A nanobody against a PDZ domain from Guillardia theta, step by step

The surface this binder covers is built from beta strands, a glycine-rich loop that leads into them, and a neighboring helix. It offers a mixture of nonpolar side chains, charged groups and backbone available for hydrogen bonding. The target is a PDZ domain-containing protein from Guillardia theta, possibly just one domain of it, and the binder is a nanobody of 119 residues.

Target sequence: MNASLASTKQPAGQGKRGGVGIVCCHEDLSGALRVIACVKGSPAERSKKIFPGMALVKIDEEPVEGKSMERIGILMGGTIGSSVRLTLLQPDKHPVSVTLQRAPC

Starting nanobody: QVQLQESGGGLVQAGGSLRLSCAASGTISSNDAMGWYRQAPGKQREWVAGITSDGSTNYADFVKGRFTISRDNAKNTVFLQMNSLKPEDTAVYYCNRIPAFPGYRPGPWGKGTQVTVSS

Computed backbone of the complex, before any changes:
Amino acid sequence: MNASLASTKQPAGQGKRGGVGIVCCHEDLSGALRVIACVKGSPAERSKKIFPGMALVKIDEEPVEGKSMERIGILMGGTIGSSVRLTLLQPDKHPVSVTLQRAPC
Amino acid sequence: QVQLQESGGGLVQAGGSLRLSCAASGTISSNDAMGWYRQAPGKQREWVAGITSDGSTNYADFVKGRFTISRDNAKNTVFLQMNSLKPEDTAVYYCNRIPAFPGYRPGPWGKGTQVTVSS
């Protein structure tokens, strides 16, 4: 039996760190991130659910409030092909949850 | 490795206009967003406007159509046209990168350019 068929099951080009293509900035130190843009062609843009003016408030189960931009970057990133769930507020404060698959950055 | 130099600030009467420039030395990634920020005395620095490499723009709510961000990728320069200036716009203005996640922090801040709006 050829053991090479079972030895590694990594997708081609996987194992690298990817993201979802959101450009965010704090409007102030209240802890919410203002969505500035979605990178063209990114998972965020292709979802058609994330728009400039929304506020990112959670990444998976982690609130963004009080976290550094470095820590938020760690939470946002992950293995290409893995999923991340984002909780955002629309401008009228209604919450929306969006699950995205990470892609090459 | 990227250094930023802001210019174009000054003293202006309320209702007046200024055009700020941000010259970058070094290479800016084609996927980088650039932004303008401001810091008034005794306040924290706040984001003002952002622009992506393909020209998509965004503004903080307080701008209310008065400012326009633009860029000249060939000259590696970002601009902020500021119209209908108000005394509350008085601040030091900075440009910097706006990180696209995952994980790029803004680089070091420059000295900024002072904007003073008299009533």
């Amino acid at each position: 039996m050829n053991a090479s068929l079972a030895s590694t099951k990594q997708p081609a080009g996987q194992g690298k760190r990817g993201g979802v293509g959101i450009v965010c900035c704090h409007e102030d130190l209240s802890g919410a991130l203002r969505v500035i843009a979605c990178v063209k062609g990114s998972p965020a843009e292709r979802s058609k659910k994330i728009f400039p003016g929304m506020a990112l408030v959670k990444i998976d189960e982690e609130p963004v409030e009080g976290k550094s931009m470095e820590r938020i970057g760690i939470l946002m990133g992950g293995t290409i092909g893995s999923s991340v769930r984002l909780t955002l507020l629309q401008p009228d404060k209604h919450p929306v949850s969006v699950t995205l698959q990470r892609a090459p950055c | 490795q990227v250094q930023l130099q802001e210019s174009g600030g000054g003293l202006v009467q309320a209702g007046g206009s200024l055009r700020l420039s941000c010259a970058a030395s070094g290479t800016i990634s084609s996927n980088d967003a650039m932004g303008w920020y401001r810091q008034a005395p005794g306040k924290q620095r706040e984001w003002v406007a952002g622009i992506t490499s393909d020209g998509s723009t965004n503004y903080a709510d307080f701008v209310k159509g008065r400012f326009t961000i633009s860029r000249d990728n060939a000259k590696n320069t970002v601009f902020l046209q500021m119209n209908s200036l108000k005394p509350e716009d008085t601040a030091v203005y900075y440009c910097n990168r706006i990180p696209a996640f995952p994980g790029y922090r803004p680089g070091p801040w420059g000295k900024g350019t002072q904007v003073t709006v008299s009533s």

Residues are numbered sequentially along each chain, not by an antibody scheme. All structures and binding effects described here are computed, and none has been measured. Each step mutates the best design so far and is compared with it. The starting nanobody has no reliably predicted position on the target.

Step 1 makes P99I in the binder's CDR3 loop, and the mutation is computed to be unfavorable. Isoleucine frees the backbone from the proline ring and adds a branched nonpolar side chain. Neither version docks convincingly, so there are no contacts to explain the result. The starting design is kept.

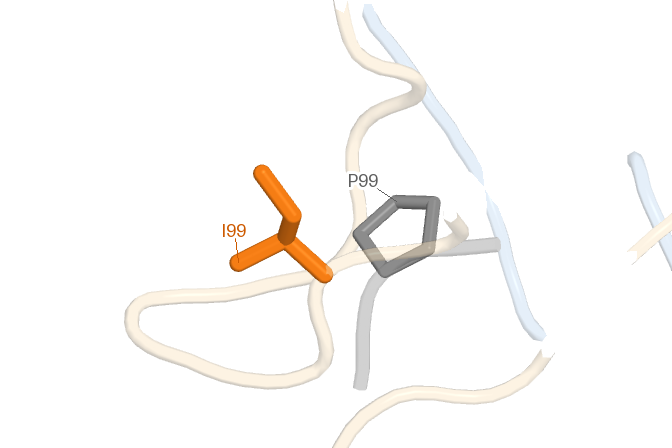
P99I with the old binder laid onto the new pose, the old side chain in gray and the new in orange; target residues, blue in these close-ups, are too distant to be drawn here. Throughout, dashed lines are the polar contacts of just the one model drawn; the text counts only contacts that most of the models share.

Step 2 tries P102G, further along CDR3, which is expected to hurt binding. Glycine replaces the most constrained residue with the most flexible, and the binder still finds no definite position. The mutation is dropped.

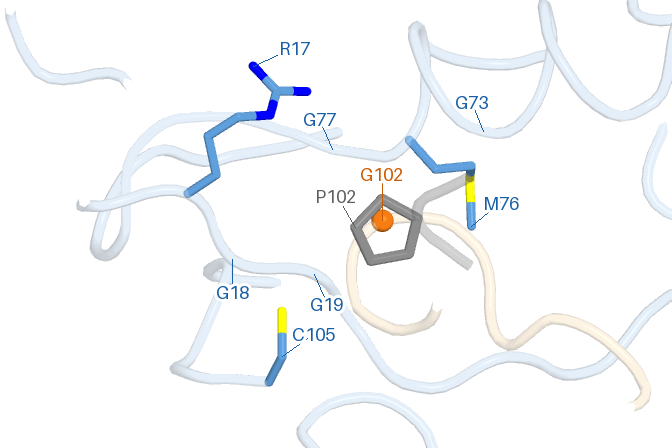
P102G with target residues R17, G18, G19, G73, M76, G77 and C105.

Step 3 combines I98V, P99Y and F101I in CDR3, and the modelled interaction gets weaker. Two side chains shrink while an aromatic ring appears between them. With the placement still uncertain, no single mutation can be blamed, and all three are discarded.

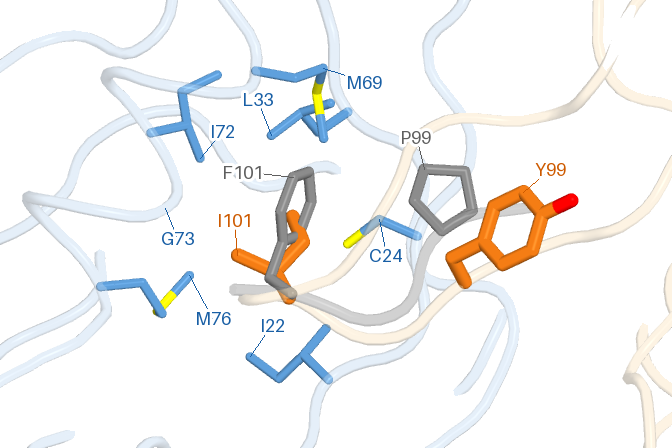
F101I and P99Y with target residues including I22, C24, M69, I72 and M76.

In step 4, P99A and P102F together are predicted to destabilize the complex. The pair removes two CDR3 prolines and adds a large nonpolar ring, without yielding a trustworthy binding mode. The starting design stays.

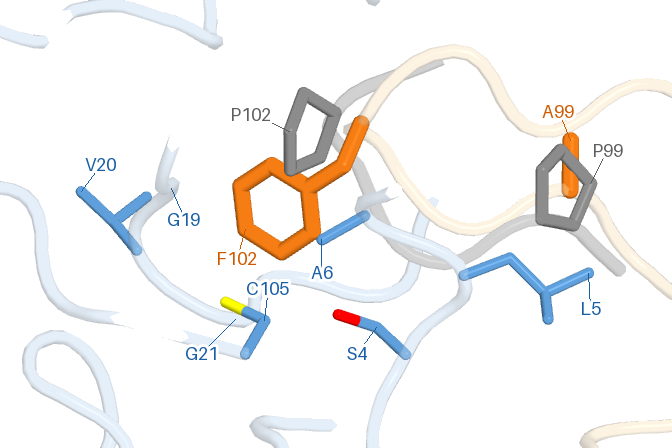
P102F and P99A with target residues S4, L5, A6, G19, V20, G21 and C105.

Step 5 lengthens a CDR3 side chain with A100M, which is computed to be unfavorable. Methionine can adapt to many nonpolar pockets, but no dependable fit emerges here, and the mutation is set aside.

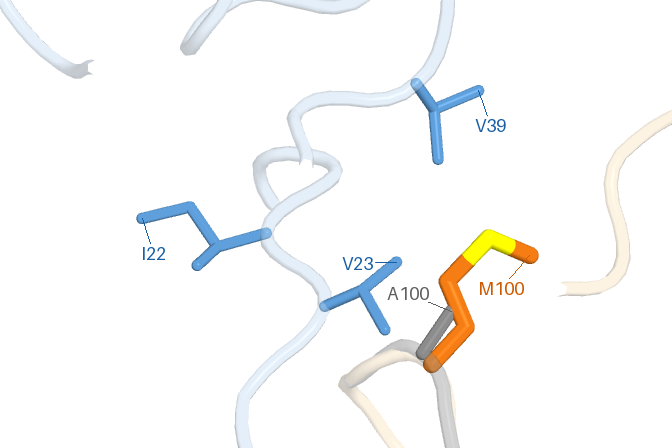
A100M with target residues I22, V23 and V39.

Step 6 pairs D54V in CDR2 with F101H and P102Q in CDR3, a set expected to hurt binding. CDR2 loses a negative charge and CDR3 becomes more polar. The docking remains unresolved, leaving the cause unclear, and none of the three is kept.

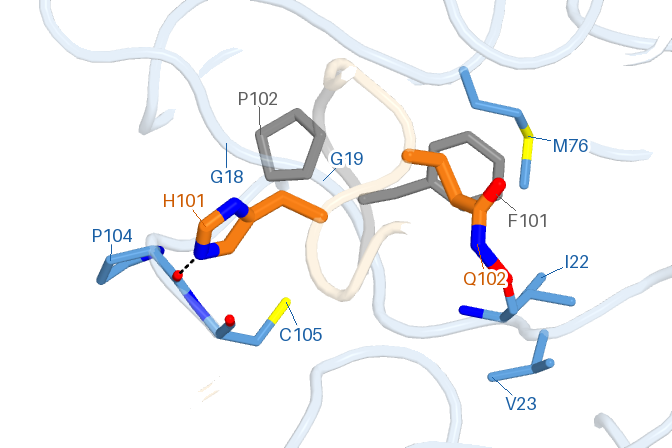
F101H and P102Q, with the old binder laid onto the new pose, and target residues including G19, I22, V23, M76 and C105.

With N58F in CDR2, step 7 makes the modelled interaction weaker. An aromatic ring in place of a small amide does not settle the binder onto the target, so the starting design remains the best design so far.

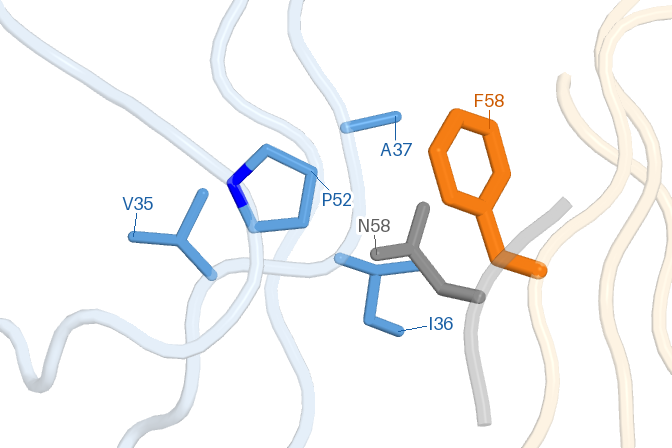
N58F with target residues V35, I36, A37 and P52.

Step 8 brings A33V in CDR1 together with A100S and F101N in CDR3, and the combination is predicted to stabilize the complex. For the first time the binder has a well-defined position. Its V33 rests against target V23, a natural match of two nonpolar side chains. Binder S100 grazes target G21, I22, V23, V39 and C105, while N101 hydrogen-bonds to the backbone of target C105. Small polar residues may suit a region where backbone is accessible, although the credit cannot be divided among the mutations. All three are carried forward.

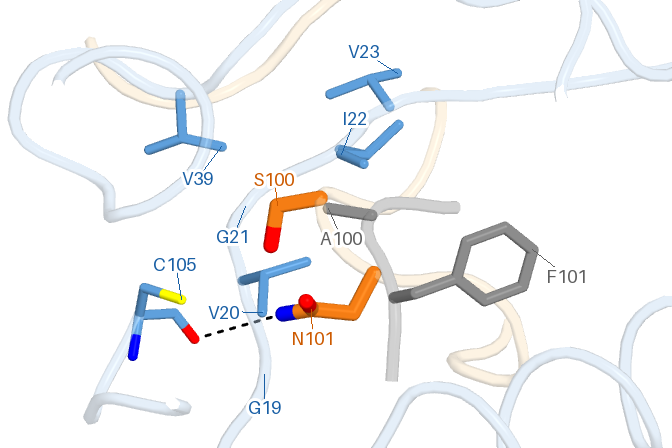
F101N and A100S with target residues G19, V20, G21, I22, V23, V39 and C105.

Step 9 tests P102E in CDR3, which is computed to be strongly unfavorable. Binder P102 sits against target C24 and the helix residues I72 and M76. With glutamate there, the position of the binder becomes uncertain again. A plausible reading is that this arrangement relies on the proline to cover that nonpolar patch, a job poorly suited to a charged side chain. Proline stays.

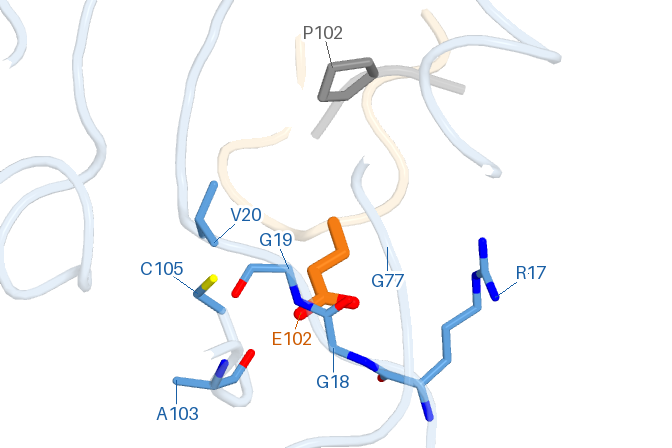
P102E, with the variant laid onto the earlier design's pose, and target residues including R17, G18, G19, V20 and C105.

In step 10, P106S in CDR3 is expected to help binding. Neither the proline nor the serine makes lasting contact with the target, but binder N101 gains a hydrogen bond to the backbone of target G21. The effect is probably indirect, with the loss of the proline letting the loop adjust. S106 joins the best design so far.

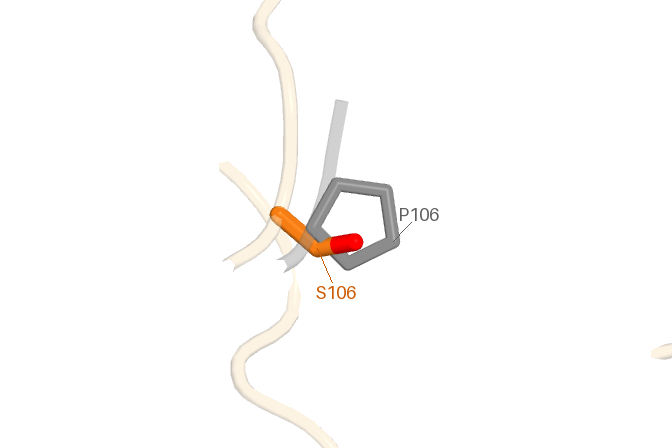
P106S, with no target residue close enough to be drawn.

Step 11 makes Y59H in CDR2 and P102A in CDR3, and the modelled interaction gets much weaker. The backbone of binder Y59 hydrogen-bonds to target R34, whereas histidine only brushes that residue. Alanine at 102 gives up the proline's contacts with target C24, I72 and M76. Either loss could matter, though the second echoes step 9. Both mutations are rejected.

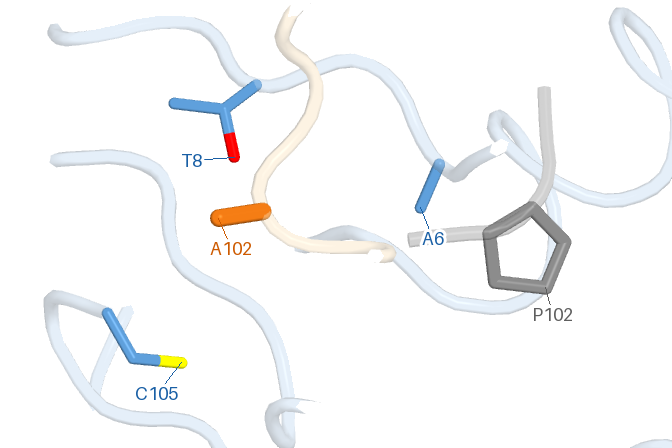
P102A, with the old binder laid onto the new pose, and target residues A6, T8 and C105.

Step 12 introduces N58I and Y59N in CDR2 and G107L in CDR3, which together are computed to be favorable. Binder N58 lies against target I36, and isoleucine extends that contact to R34 and P52. N59 loses the hydrogen bond to target R34, and position 107 has no persistent contact before or after. The broader nonpolar contact at 58 is the most visible explanation, but it is not tested alone, and phenylalanine there did not help the starting design. Evidently the hydrogen bond from 59 can be spared in this setting, which casts more suspicion on P102A in step 11. All three mutations are kept.

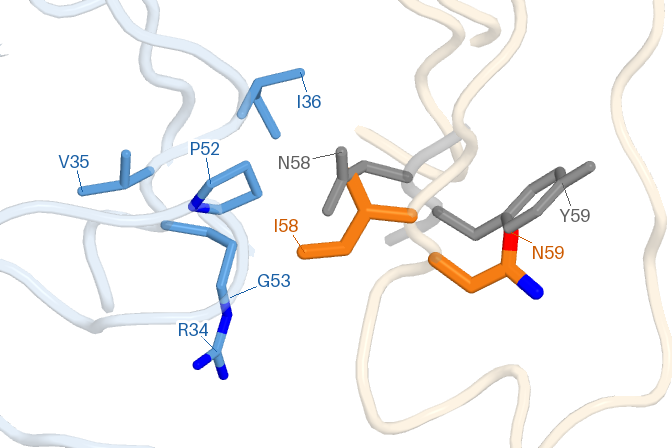
N58I and Y59N with target residues R34, V35, I36, P52 and G53.

Step 13 applies V33S in CDR1 with I98V and G103D in CDR3, and is predicted to destabilize the complex severely. Beforehand, binder V33 touches target V23, I98 lies across V23, C25 and I36, and G103 shares a backbone hydrogen bond with M69. Afterward the binder has no clear placement. Trimming two nonpolar side chains may leave the strands poorly covered, and aspartate may disturb a backbone shape that glycine allows. These possibilities cannot be separated, and the set is dropped.

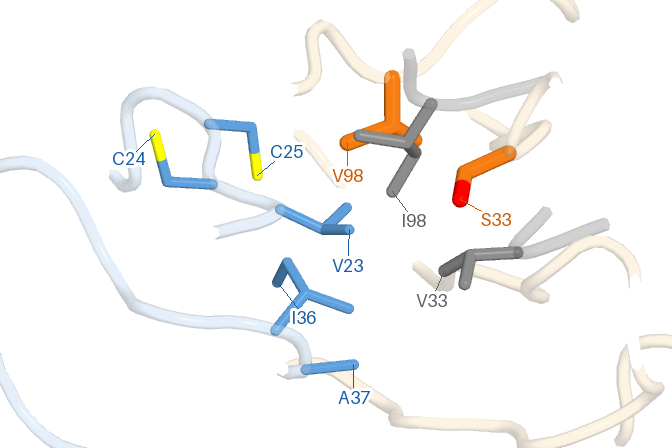
I98V and V33S with target residues V23, C24, C25, I36 and A37.

Step 14 changes CDR3 with P99L, P102N and G103D, which are expected to hurt binding badly. Binder P99 has only a glancing contact with target V23, but P102 covers C24, I72 and M76, and G103 bonds to the backbone of M69. Once again the docking loses its definition. G103D appears in both this step and step 13, which makes it a suspect, although each time it comes with other risky mutations. The best design so far is unchanged.

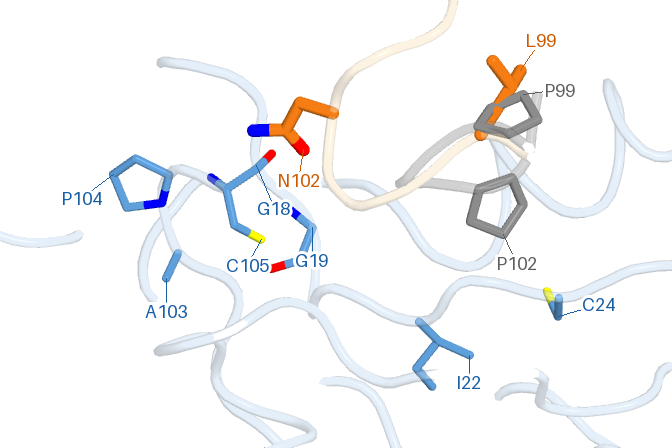
P102N and P99L, with the variant laid onto the earlier design's pose, and target residues including G19, I22, C24 and C105.

In step 15, Y104D in CDR3 makes the modelled interaction stronger. The tyrosine only skims target C105, and the aspartate has no stable contact at all. Binder N101 also loses its hydrogen bond to the C105 backbone. These contacts do not explain the gain, but they suggest that the link to C105 is dispensable. D104 is carried forward.

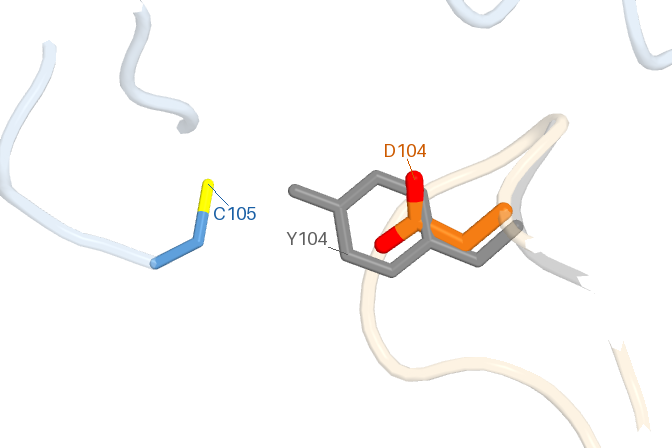
Y104D with target residue C105.

Step 16 makes P102E and L107S in CDR3, and the pair is predicted to stabilize the complex. The binder shifts on the target. Where P102 lay against target C24, M69, I72 and M76, E102 now rests on G19 and hydrogen-bonds to the backbone of V20 and G21. A glycine-rich loop leaves its backbone NH groups accessible, and these are good partners for a carboxylate. Binder N101 gains a backbone-to-backbone hydrogen bond with target I22, S100 settles against G21, and framework residue E46 meets D28. Position 107 still has no regular contact.

The same P102E was computed to be strongly unfavorable in step 9. The mutations accepted since then, or the accompanying L107S, presumably allow an arrangement that was not available before. In it, N101 lies against the patch that the proline used to cover. Both mutations are kept.

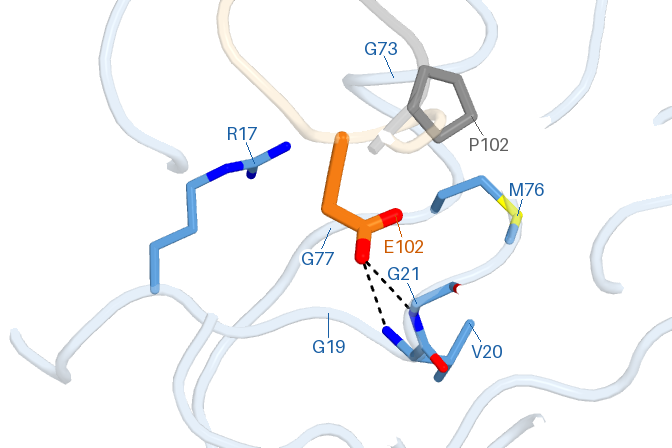
P102E with target residues R17, G19, V20, G21, G73, M76 and G77.

The design from step 16 is the best overall, with a confidently modelled interface and a predicted interaction far more favorable than at the start. It carries A33V, N58I, Y59N, A100S, F101N, P102E, Y104D, P106S and G107S.

Final nanobody: QVQLQESGGGLVQAGGSLRLSCAASGTISSNDVMGWYRQAPGKQREWVAGITSDGSTINADFVKGRFTISRDNAKNTVFLQMNSLKPEDTAVYYCNRIPSNEGDRSSPWGKGTQVTVSS

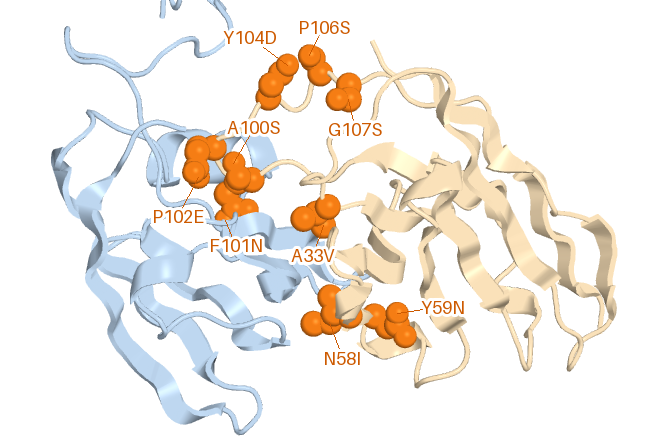
The whole final complex, with the target in pale blue, the binder in pale orange and side chains that differ from the start as orange spheres.

On the target's strands, the predictions favor nonpolar cover. Binder V33 and I98 meet target V23, I98 and the framework aromatics Y37 and W47 meet C25, and W47 and I58 meet I36, with I58 also reaching R34 and P52. At the charged edge of this surface, binder D61 forms a salt bridge with target R34. Its backbone also hydrogen-bonds to target E27, although its charge sits close to that like charge. Binder A60 touches E27 as well, and E46 and F62 touch target D28.

Toward the glycine-rich loop, the predictions favor polar CDR3 residues that can engage the target's backbone: a small serine at 100 beside G21, an asparagine at 101 bonding to I22 and C24, and a glutamate at 102 bonding to V20 and G21. They also favor keeping target C24, M69, I72 and M76 covered, first by binder P102 and finally by N101, with R105 also against M69. Binder positions 104, 106 and 107 end up polar and need no direct contact.

The predictions argue against shrinking binder V33 and I98 while replacing G103 with aspartate, and against removing P102 unless another residue can cover its patch. They also caution against judging a mutation in isolation, since the predicted value of glutamate at 102 depends on the rest of the binder.